# Side-chain replacements in a minibinder against Immunity protein 22

The binder covers a surface of Immunity protein 22, from Flavobacteriales, formed mainly by a helical stretch and two loop regions, where acidic side chains lie among aliphatic residues and tyrosines. All structures and binding outcomes described here come from computation, and none has been measured.

Target sequence: MSKENNKIYISNSPFTNGHKIVDFVWSARLDEDFELWMDFHLETDKYDEEEEYKDDLDEIDDISEENAEKQLWINYDHCTISSTFWNNKGIKIENFKDLDFNNLNNKTILVDELPVDLENTKDLAFGISMLGNDTIANHEITFIDTKEVGVFDIKWKGKIANTYLGETDFDYDFYVYMKNIRFAGIKINPNLEKKQVVEFFKSNSIHFVDFELIDANEFELENYVIKLKK

Starting minibinder, 81 residues: GRRVDLSLLSPEEKLDHFLNLIDLLTVFFHRWNRKHPGEAFSSKDELIDSEVFRRQFSQFFVSDEDLDEFIAWLKRRRARR

Here is the predicted structure of the unmutated complex.
Amino acid sequence: MSKENNKIYISNSPFTNGHKIVDFVWSARLDEDFELWMDFHLETDKYDEEEEYKDDLDEIDDISEENAEKQLWINYDHCTISSTFWNNKGIKIENFKDLDFNNLNNKTILVDELPVDLENTKDLAFGISMLGNDTIANHEITFIDTKEVGVFDIKWKGKIANTYLGETDFDYDFYVYMKNIRFAGIKINPNLEKKQVVEFFKSNSIHFVDFELIDANEFELENYVIKLKK
Amino acid sequence: GRRVDLSLLSPEEKLDHFLNLIDLLTVFFHRWNRKHPGEAFSSKDELIDSEVFRRQFSQFFVSDEDLDEFIAWLKRRRARR
């Protein structure tokens, strides 16, 4: 049976049917040094959303390994993978053509190939909460065209180490296939001056022809967002 | 962090935290024995008394005193069985 779309599948998980992804954001940001970073954020449903809960408090000390594993996952509620939630690095955009949607089809981005430095996990592109603050790396992210500009299917694979429990081996493989993901836009660092931002995008307009600069700061007056034209 | 200050928890919250750690104990016991067969523990009680346990589980508490409280609770609970 093939894997379903819009779910994450994690090898060695006690939950073999995968977890529905309830929030998935593909975006970018322009930092203080005028460098662009690609960002992803995903969150799943509760690990036990599709399971019948079983509570055996009188026998908890003699709980089987399988049931203890399920309870442990349930205690951590759901999975979050993000470059934004914990201020990880994201994926450096070295060439602004990477935001030219005509150049993304069938492109695979590789980031944080193993081995990685477990002492400086904030320097990795993404953070993860799976069984606590674990470590995620060895990413392969592939963009697949749809018929709509700025909308792609996104295939994402990688590896997880259960470092919160003291493990250093990347024993978990994960797989995600998301359908019809729209690019959410480019968040502008609030310390940048408006005219510097305008000049930056004018100087690079060939790479942003499908974008418009809008004032997205309904609650924060110093932020700007570049969004895909409707 | 996942470090918990037991003095900030209600009795119900403390019990819930301890019960969740029992699940972790079971998972850790089996994973440790698979990965370290030359240093395997023969029982969870042997593990609970070990320095391996103290190093691994100290990360869930703000102090050694709170860890000692959990260990004492855990031993009392297991002795009833």

Each variant is made from, and compared with, the reference, meaning the best design so far. Replaced residues always belong to the binder, and their contact partners to the target.

## Arg2 to Pro

Arg2, in the binder's N-terminal loop, rests against the target's Tyr76 and Tyr164. Replacing it with proline is predicted to be harmless, and the starting design remains the reference. Proline finds no lasting partner, which suggests that the arginine's contacts contribute little.

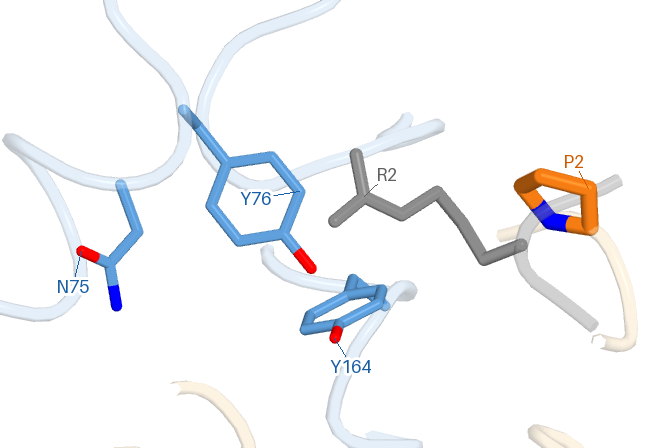
Arg2 to Pro, with the old side chain in gray, the new one in orange, and target residues Asn75, Tyr76 and Tyr164 in blue. Only one of the repeated predictions is pictured each time, with dashes for its possible hydrogen bonds; some don't hold up in repeat predictions, and the text doesn't count them.

## His30 to Asn and Lys44 to Gln

His30 in helix 1 lies against Glu65, while Lys44 in helix 2 hydrogen-bonds to the backbone of Asp61. Together the replacements are predicted to weaken binding and are dropped. No reliable complex emerges, so neither can be singled out, although losing a positive charge near an acidic loop may matter.

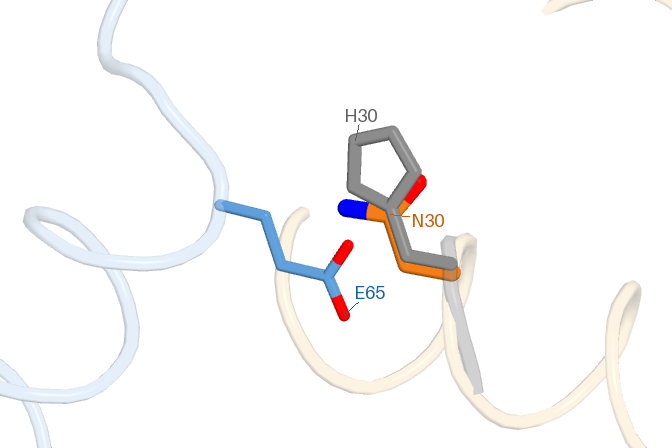
His30 to Asn, beside the target's Glu65.

## Val27 to Tyr and Arg77 to Leu

Val27 in helix 1 sits among Ala68, Glu69 and Leu72, and Arg77 in helix 4 forms a salt bridge with Asp61. This variant is predicted to be harmful, so the reference stands. The binder's placement becomes uncertain. Tyrosine may be too large for the valine's space, and leucine cannot form a salt bridge.

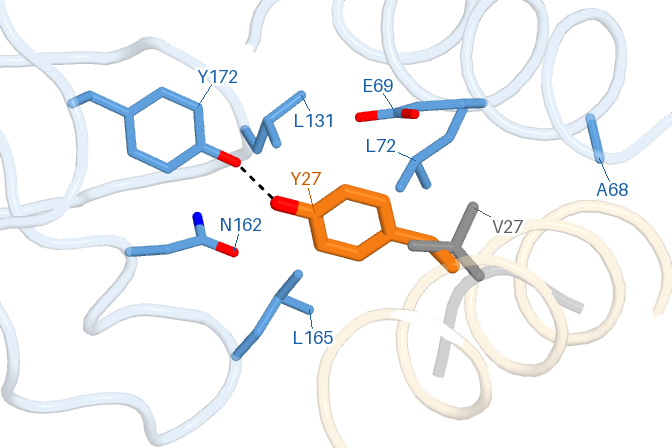
Val27 to Tyr, among target residues including Ala68, Glu69 and Leu72.

## Asn20 to Ser

Asn20 in helix 1 touches Asn75 and hydrogen-bonds to it. Predicted binding is about the same with serine, which is not adopted. The shorter side chain only grazes Asn75, so this hydrogen bond appears dispensable here.

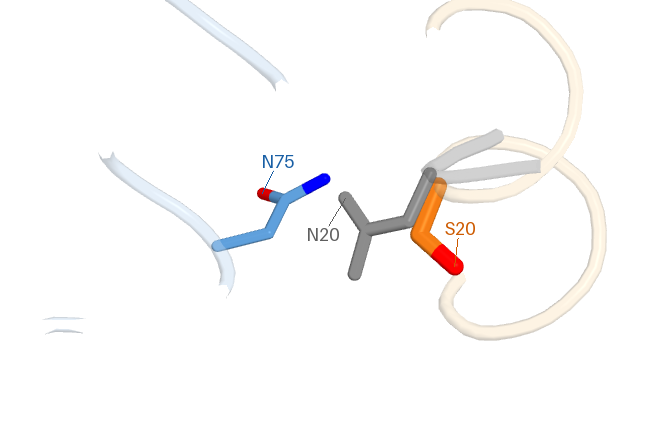
Asn20 to Ser, next to the target's Asn75.

## Arg78 to Tyr

Arg78 in helix 4 makes only glancing contact with Asp61. Its replacement by tyrosine is predicted to be neutral, leaving the reference unchanged. The ring makes no consistent contact with the target, as befits a peripheral position.

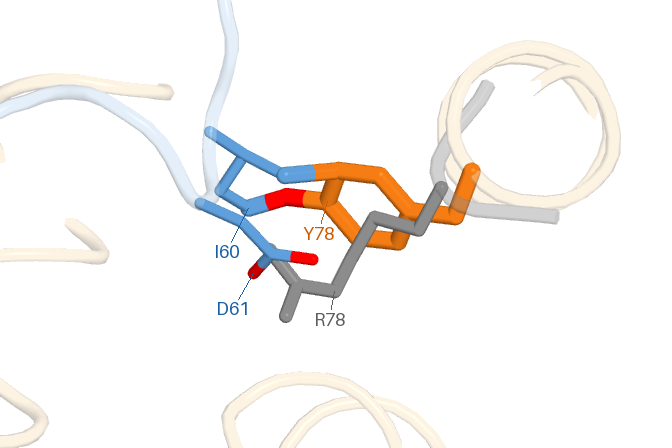
Arg78 to Tyr, with the target's Ile60 and Asp61.

## Phe60 to Met

The binder's Phe60, in helix 3, leans on Tyr164. Methionine is predicted to strengthen binding, and this variant becomes the reference. Met60 touches the same tyrosine, while the binder's Arg2 loses contact with Tyr76. These contacts do not explain the gain.

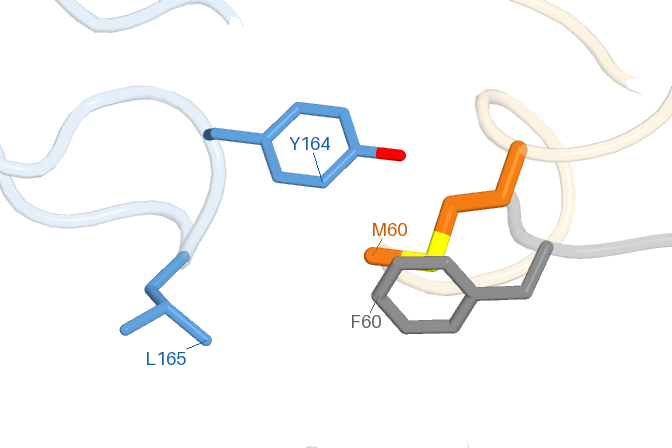
Phe60 to Met, near the target's Tyr164 and Leu165.

## Leu19 to Ile and Thr26 to Trp

Both positions lie in helix 1, where Leu19 meets the target's Ile60 and Thr26 meets Ile63 and Ala68. The pair is predicted to be very harmful and is discarded. No dependable binding arrangement is found. Crowding by the large indole is a plausible cause, but altered branching at position 19 could also contribute.

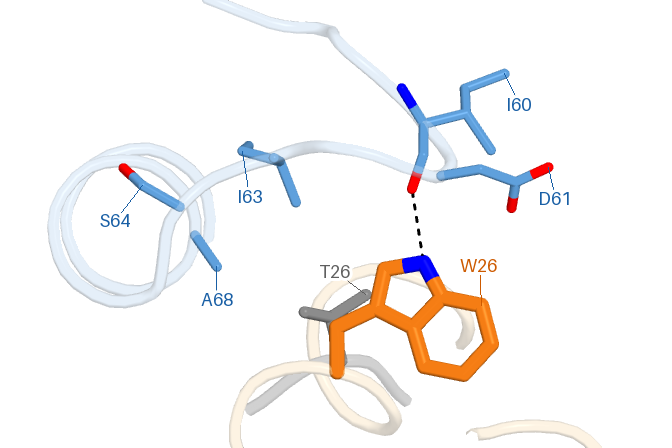
Thr26 to Trp, with target residues including Ile60, Ile63 and Ala68.

## Val27 to Ile and Met60 to Tyr

Val27 contacts Ala68, Glu69 and Leu72, and Met60 contacts Tyr164. Binding is predicted to weaken with these replacements, and the reference is kept. Ile27 retains Ala68 and Glu69 but loses Leu72, and the binder's Gln56 parts from Leu165. Tyr60 lies against Tyr164 and hydrogen-bonds to its backbone, while the binder's Asn20 gains bonds to Asn75 and Tyr76. Poorer nonpolar packing may outweigh the added hydrogen bonds.

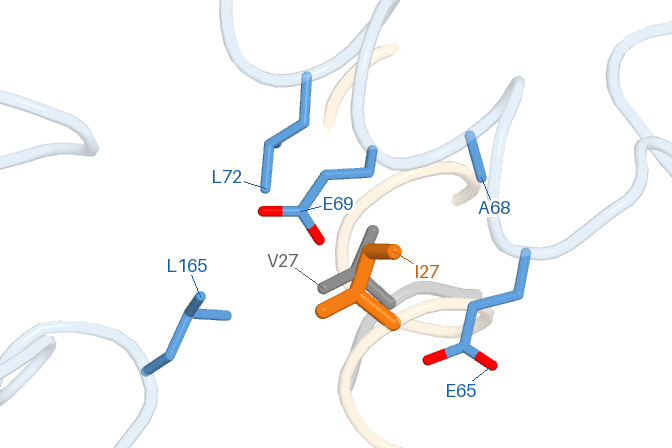
Val27 to Ile, with target residues including Glu65, Ala68, Glu69 and Leu72.

## Ile22 to Met

In helix 1, Ile22 packs against the target's Ile60. Methionine is predicted to make little difference and is not carried forward. It scarcely reaches Ile60, while the binder's Asn20 gains a hydrogen bond to Asn75. Looser packing at position 22 seems tolerable.

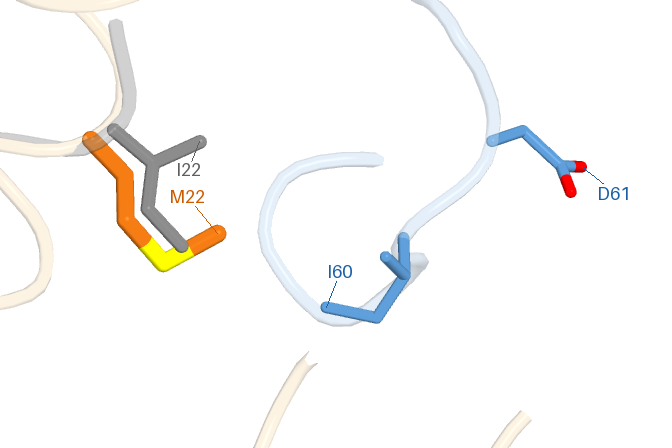
Ile22 to Met, beside the target's Ile60 and Asp61.

## Arg34 to Asn and Gln56 to Met

Arg34 in helix 1 forms a salt bridge with Glu65. Gln56 in helix 3 touches Leu165 and hydrogen-bonds to the backbone of Tyr164 and Gly166. Replacing both is predicted to be harmful, so both stay. Asn34 offers Glu65 only a hydrogen bond, and Met56 keeps Leu165 without the backbone bonds. Salt bridges from the binder's Lys35 to Asp171 and Arg81 to Asp62 also disappear. The lost polar contacts probably account for the decline, though the two replacements cannot be separated.

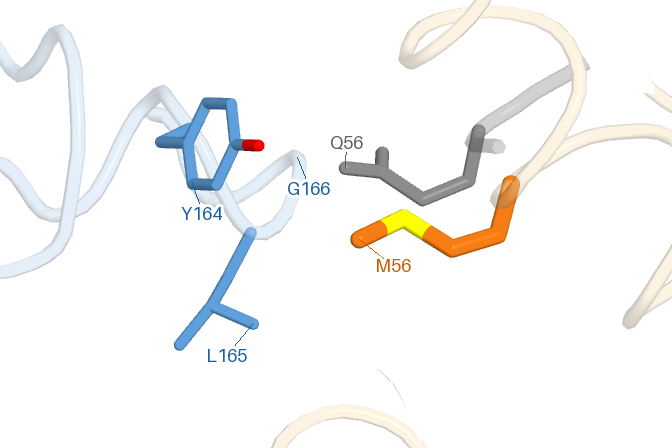
Gln56 to Met, along the target's Tyr164, Leu165 and Gly166.

## Lys35 to Ser and Lys44 to His

Lys35 in helix 1 pairs with the carboxylates of Glu167 and Asp171, whereas Lys44 now only brushes Asp61 and Ile63. The variant is predicted to weaken binding greatly and is set aside. The binder cannot be placed with confidence. Removing two positive charges that face an acidic surface is a likely reason.

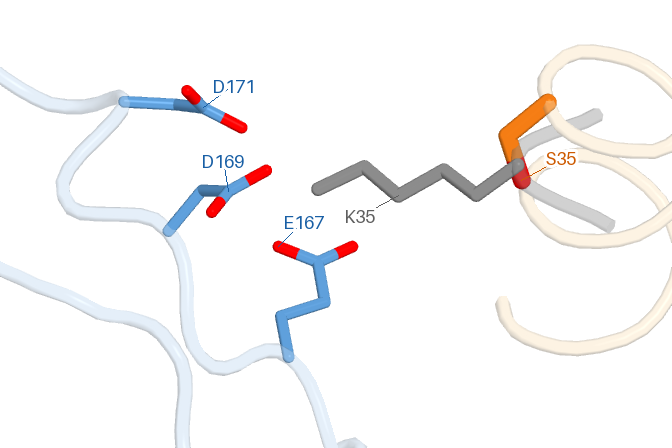
Lys35 to Ser, facing the target's Glu167, Asp169 and Asp171.

## Val27 to Ile

Val27, lodged against Ala68, Glu69 and Leu72, is now replaced alone. Isoleucine is predicted to be very harmful, and valine is retained. There is no trustworthy complex to inspect, but the site appears too tight for even one more methylene group, consistent with the earlier tyrosine at this position. The milder loss when Tyr60 accompanied Ile27 suggests that Tyr60 partly compensates.

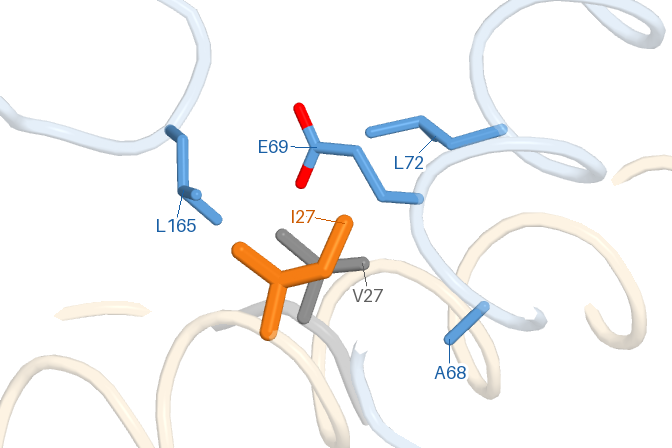
Val27 to Ile, amid the target's Ala68, Glu69, Leu72 and Leu165.

## Phe28 to Tyr and Met60 to Leu

Phe28 in helix 1 rests on Leu165, and Met60 on the neighboring Tyr164. Weaker binding is predicted for this pair, which is not kept. Leu60 still meets Tyr164, but Tyr28 hardly touches Leu165, and the binder's Gln56 loses its bond to the Tyr164 backbone. Either replacement could be loosening the fit to this loop.

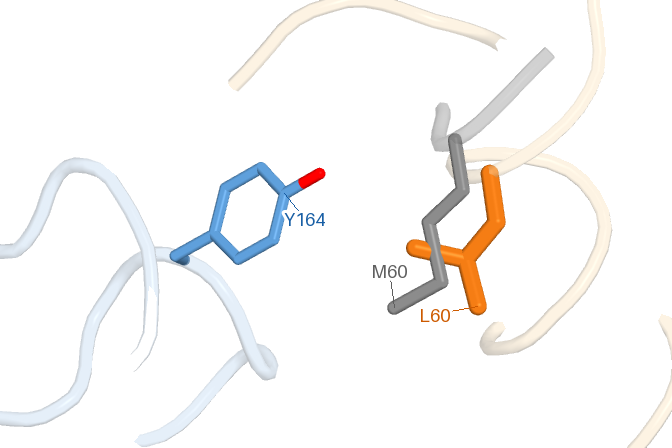
Met60 to Leu, against the target's Tyr164.

## Arg2 to Gly and Met60 to Tyr

In the reference, Arg2 only skims Asn133 and Tyr164, while Met60 packs against Tyr164. The combination is predicted to be helpful and becomes the new reference. Gly2 hydrogen-bonds through its backbone to Tyr164, and Tyr60 both touches that residue and bonds to its backbone. The tyrosine hydroxyl plausibly adds an anchor that phenylalanine, methionine and leucine lack, although glycine may share the credit.

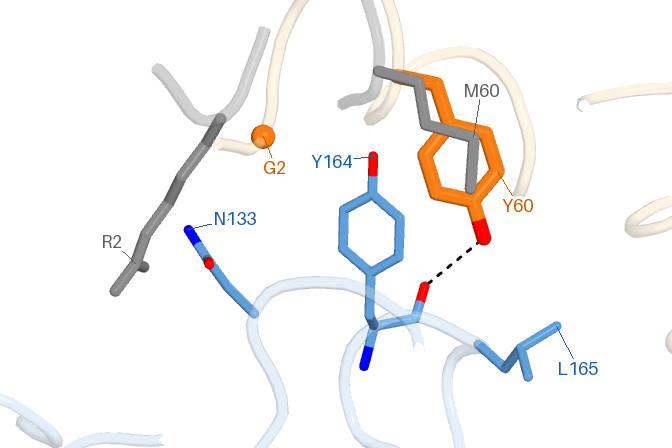
Arg2 to Gly and Met60 to Tyr, with the target's Asn133, Tyr164 and Leu165.

## Asp23 to Leu and Leu24 to Val

Within helix 1, Asp23 touches Gln71 and hydrogen-bonds to Asn75, and Leu24 contacts Leu72. These replacements are predicted to strengthen binding greatly, and both enter the reference. Leu23 reaches across the target's Ile60, Ile63, Ala68, Gln71 and Leu72, while Val24 meets Leu72 and Leu165. Elsewhere in the binder, Val27 exchanges Leu72 for Leu165, Asn20 gains a hydrogen bond to Tyr76, and Gly2 loses its bond to Tyr164.

Leucine probably suits this largely nonpolar patch better than a carboxylate, which is costly to bury and repelled by an acidic target. Its effect is not isolated from that of Val24, however.

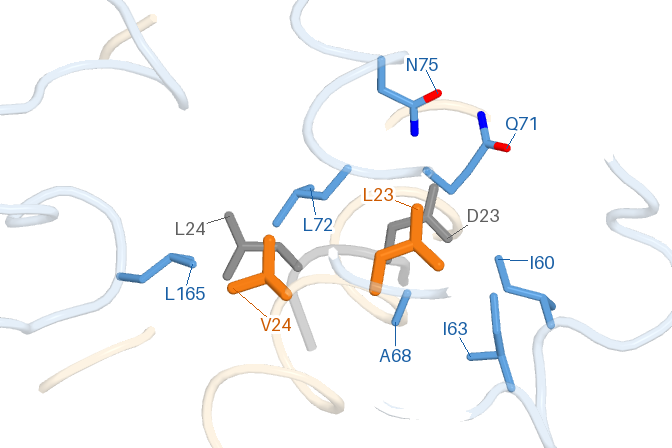
Asp23 to Leu and Leu24 to Val, with target residues including Ile60, Ile63, Leu72 and Leu165.

## Thr26 to Ile and His30 to Asn

Thr26 sits against Ile63 and Ala68, and His30 against Glu65. Changing both is predicted to be harmless, and the reference stays as it is. Ile26 keeps only Ala68, Asn30 still touches Glu65, and the binder's Leu23 loses Ile63. Both positions seem to accept modest changes. This hints that Gln44 contributes to the earlier loss involving Asn30, though the backgrounds differ.

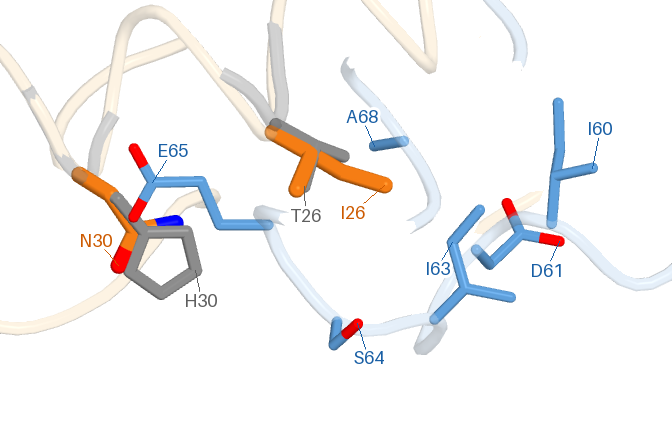
Thr26 to Ile and His30 to Asn, near target residues including Ile63, Glu65 and Ala68.

## Leu23 to Val and Arg77 to His

Leu23 spans the patch from the target's Ile60 to Leu72, and Arg77 pairs with Asp61. Little change in binding is predicted, and neither replacement is adopted. Val23 keeps Ala68, Gln71 and Leu72 but no longer reaches the isoleucines. His77 touches Leu57 and Asp61 without a salt bridge, and the binder's Leu19 gains Asp55 and Leu57. The new contacts may offset those lost.

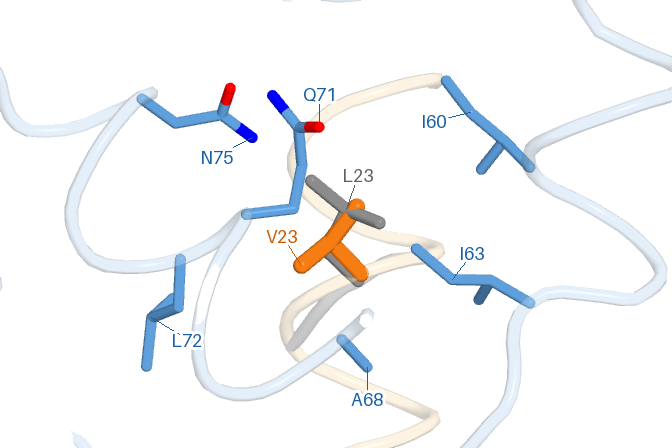
Leu23 to Val, among target residues including Ala68, Gln71 and Leu72.

## Ile22 to Lys and Lys35 to Tyr

Ile22 adjoins the target's Ile60, and Lys35 now forms salt bridges with Glu167 and Asp169. This pair is predicted to be very harmful and is rejected. Lys22 gains a salt bridge to Asp61, but binder positions 19, 22 and 23 all lose Ile60, and Tyr35 only grazes Glu167. The new ion pair apparently cannot repay the disrupted packing and the missing Lys35 bridges.

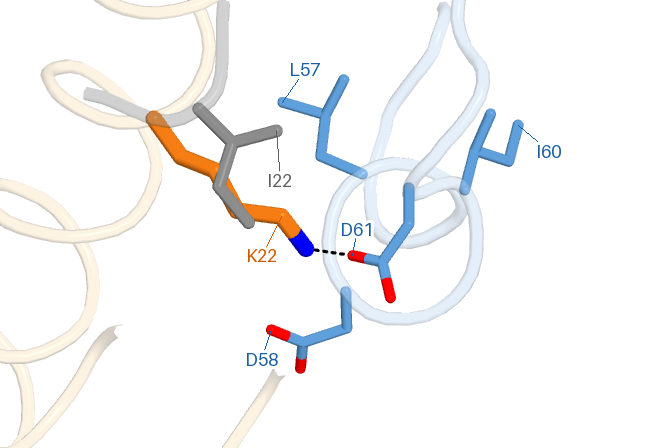
Ile22 to Lys, beside the target's Leu57, Asp58, Ile60 and Asp61.

## The design with Gly2, Leu23, Val24 and Tyr60

The best design overall carries Arg2 to Gly, Asp23 to Leu, Leu24 to Val and Phe60 to Tyr. It is predicted to bind far better than the start, and its interface is modelled with confidence.

Final sequence: GGRVDLSLLSPEEKLDHFLNLILVLTVFFHRWNRKHPGEAFSSKDELIDSEVFRRQFSQYFVSDEDLDEFIAWLKRRRARR

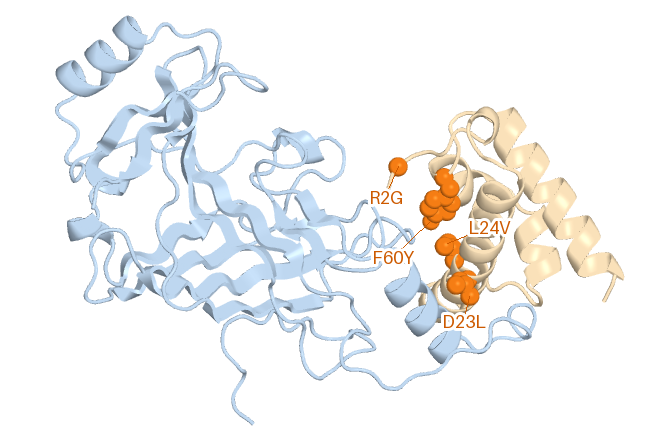
The final complex, with the target in pale blue, the binder in pale orange, and side chains that differ from the start as orange spheres.

## What this target wants from a binder

The predictions favor a nonpolar face on helix 1. Binder positions 19, 22, 23, 24 and 27 cover the target's Ile60, Ile63, Ala68, Leu72 and Leu165 with aliphatic side chains. Leucine or valine serves at 23, alongside valine at 24. Position 27 is best left as valine, since every variant that enlarges it is predicted to bind more weakly.

Around this core, the favored designs keep basic side chains opposite the target's acids: Arg31 with Glu69, Arg34 with Glu65, and Lys35 with Glu167 and Asp169. Arg31 is never varied, and the evidence for the others comes from paired replacements. On helix 3, the preferred combination is Gln56 and Tyr60, which hydrogen-bond to the backbone of the target's Tyr164, accompanied by Gly2 in the binder's N-terminal loop. Binder positions 20 and 78 appear more forgiving.

The predictions argue most directly against added bulk at 27. Less directly, through paired replacements, they discourage aspartate at 23, tryptophan at 26, lysine at 22, and the removal of positive charges that face this acidic surface.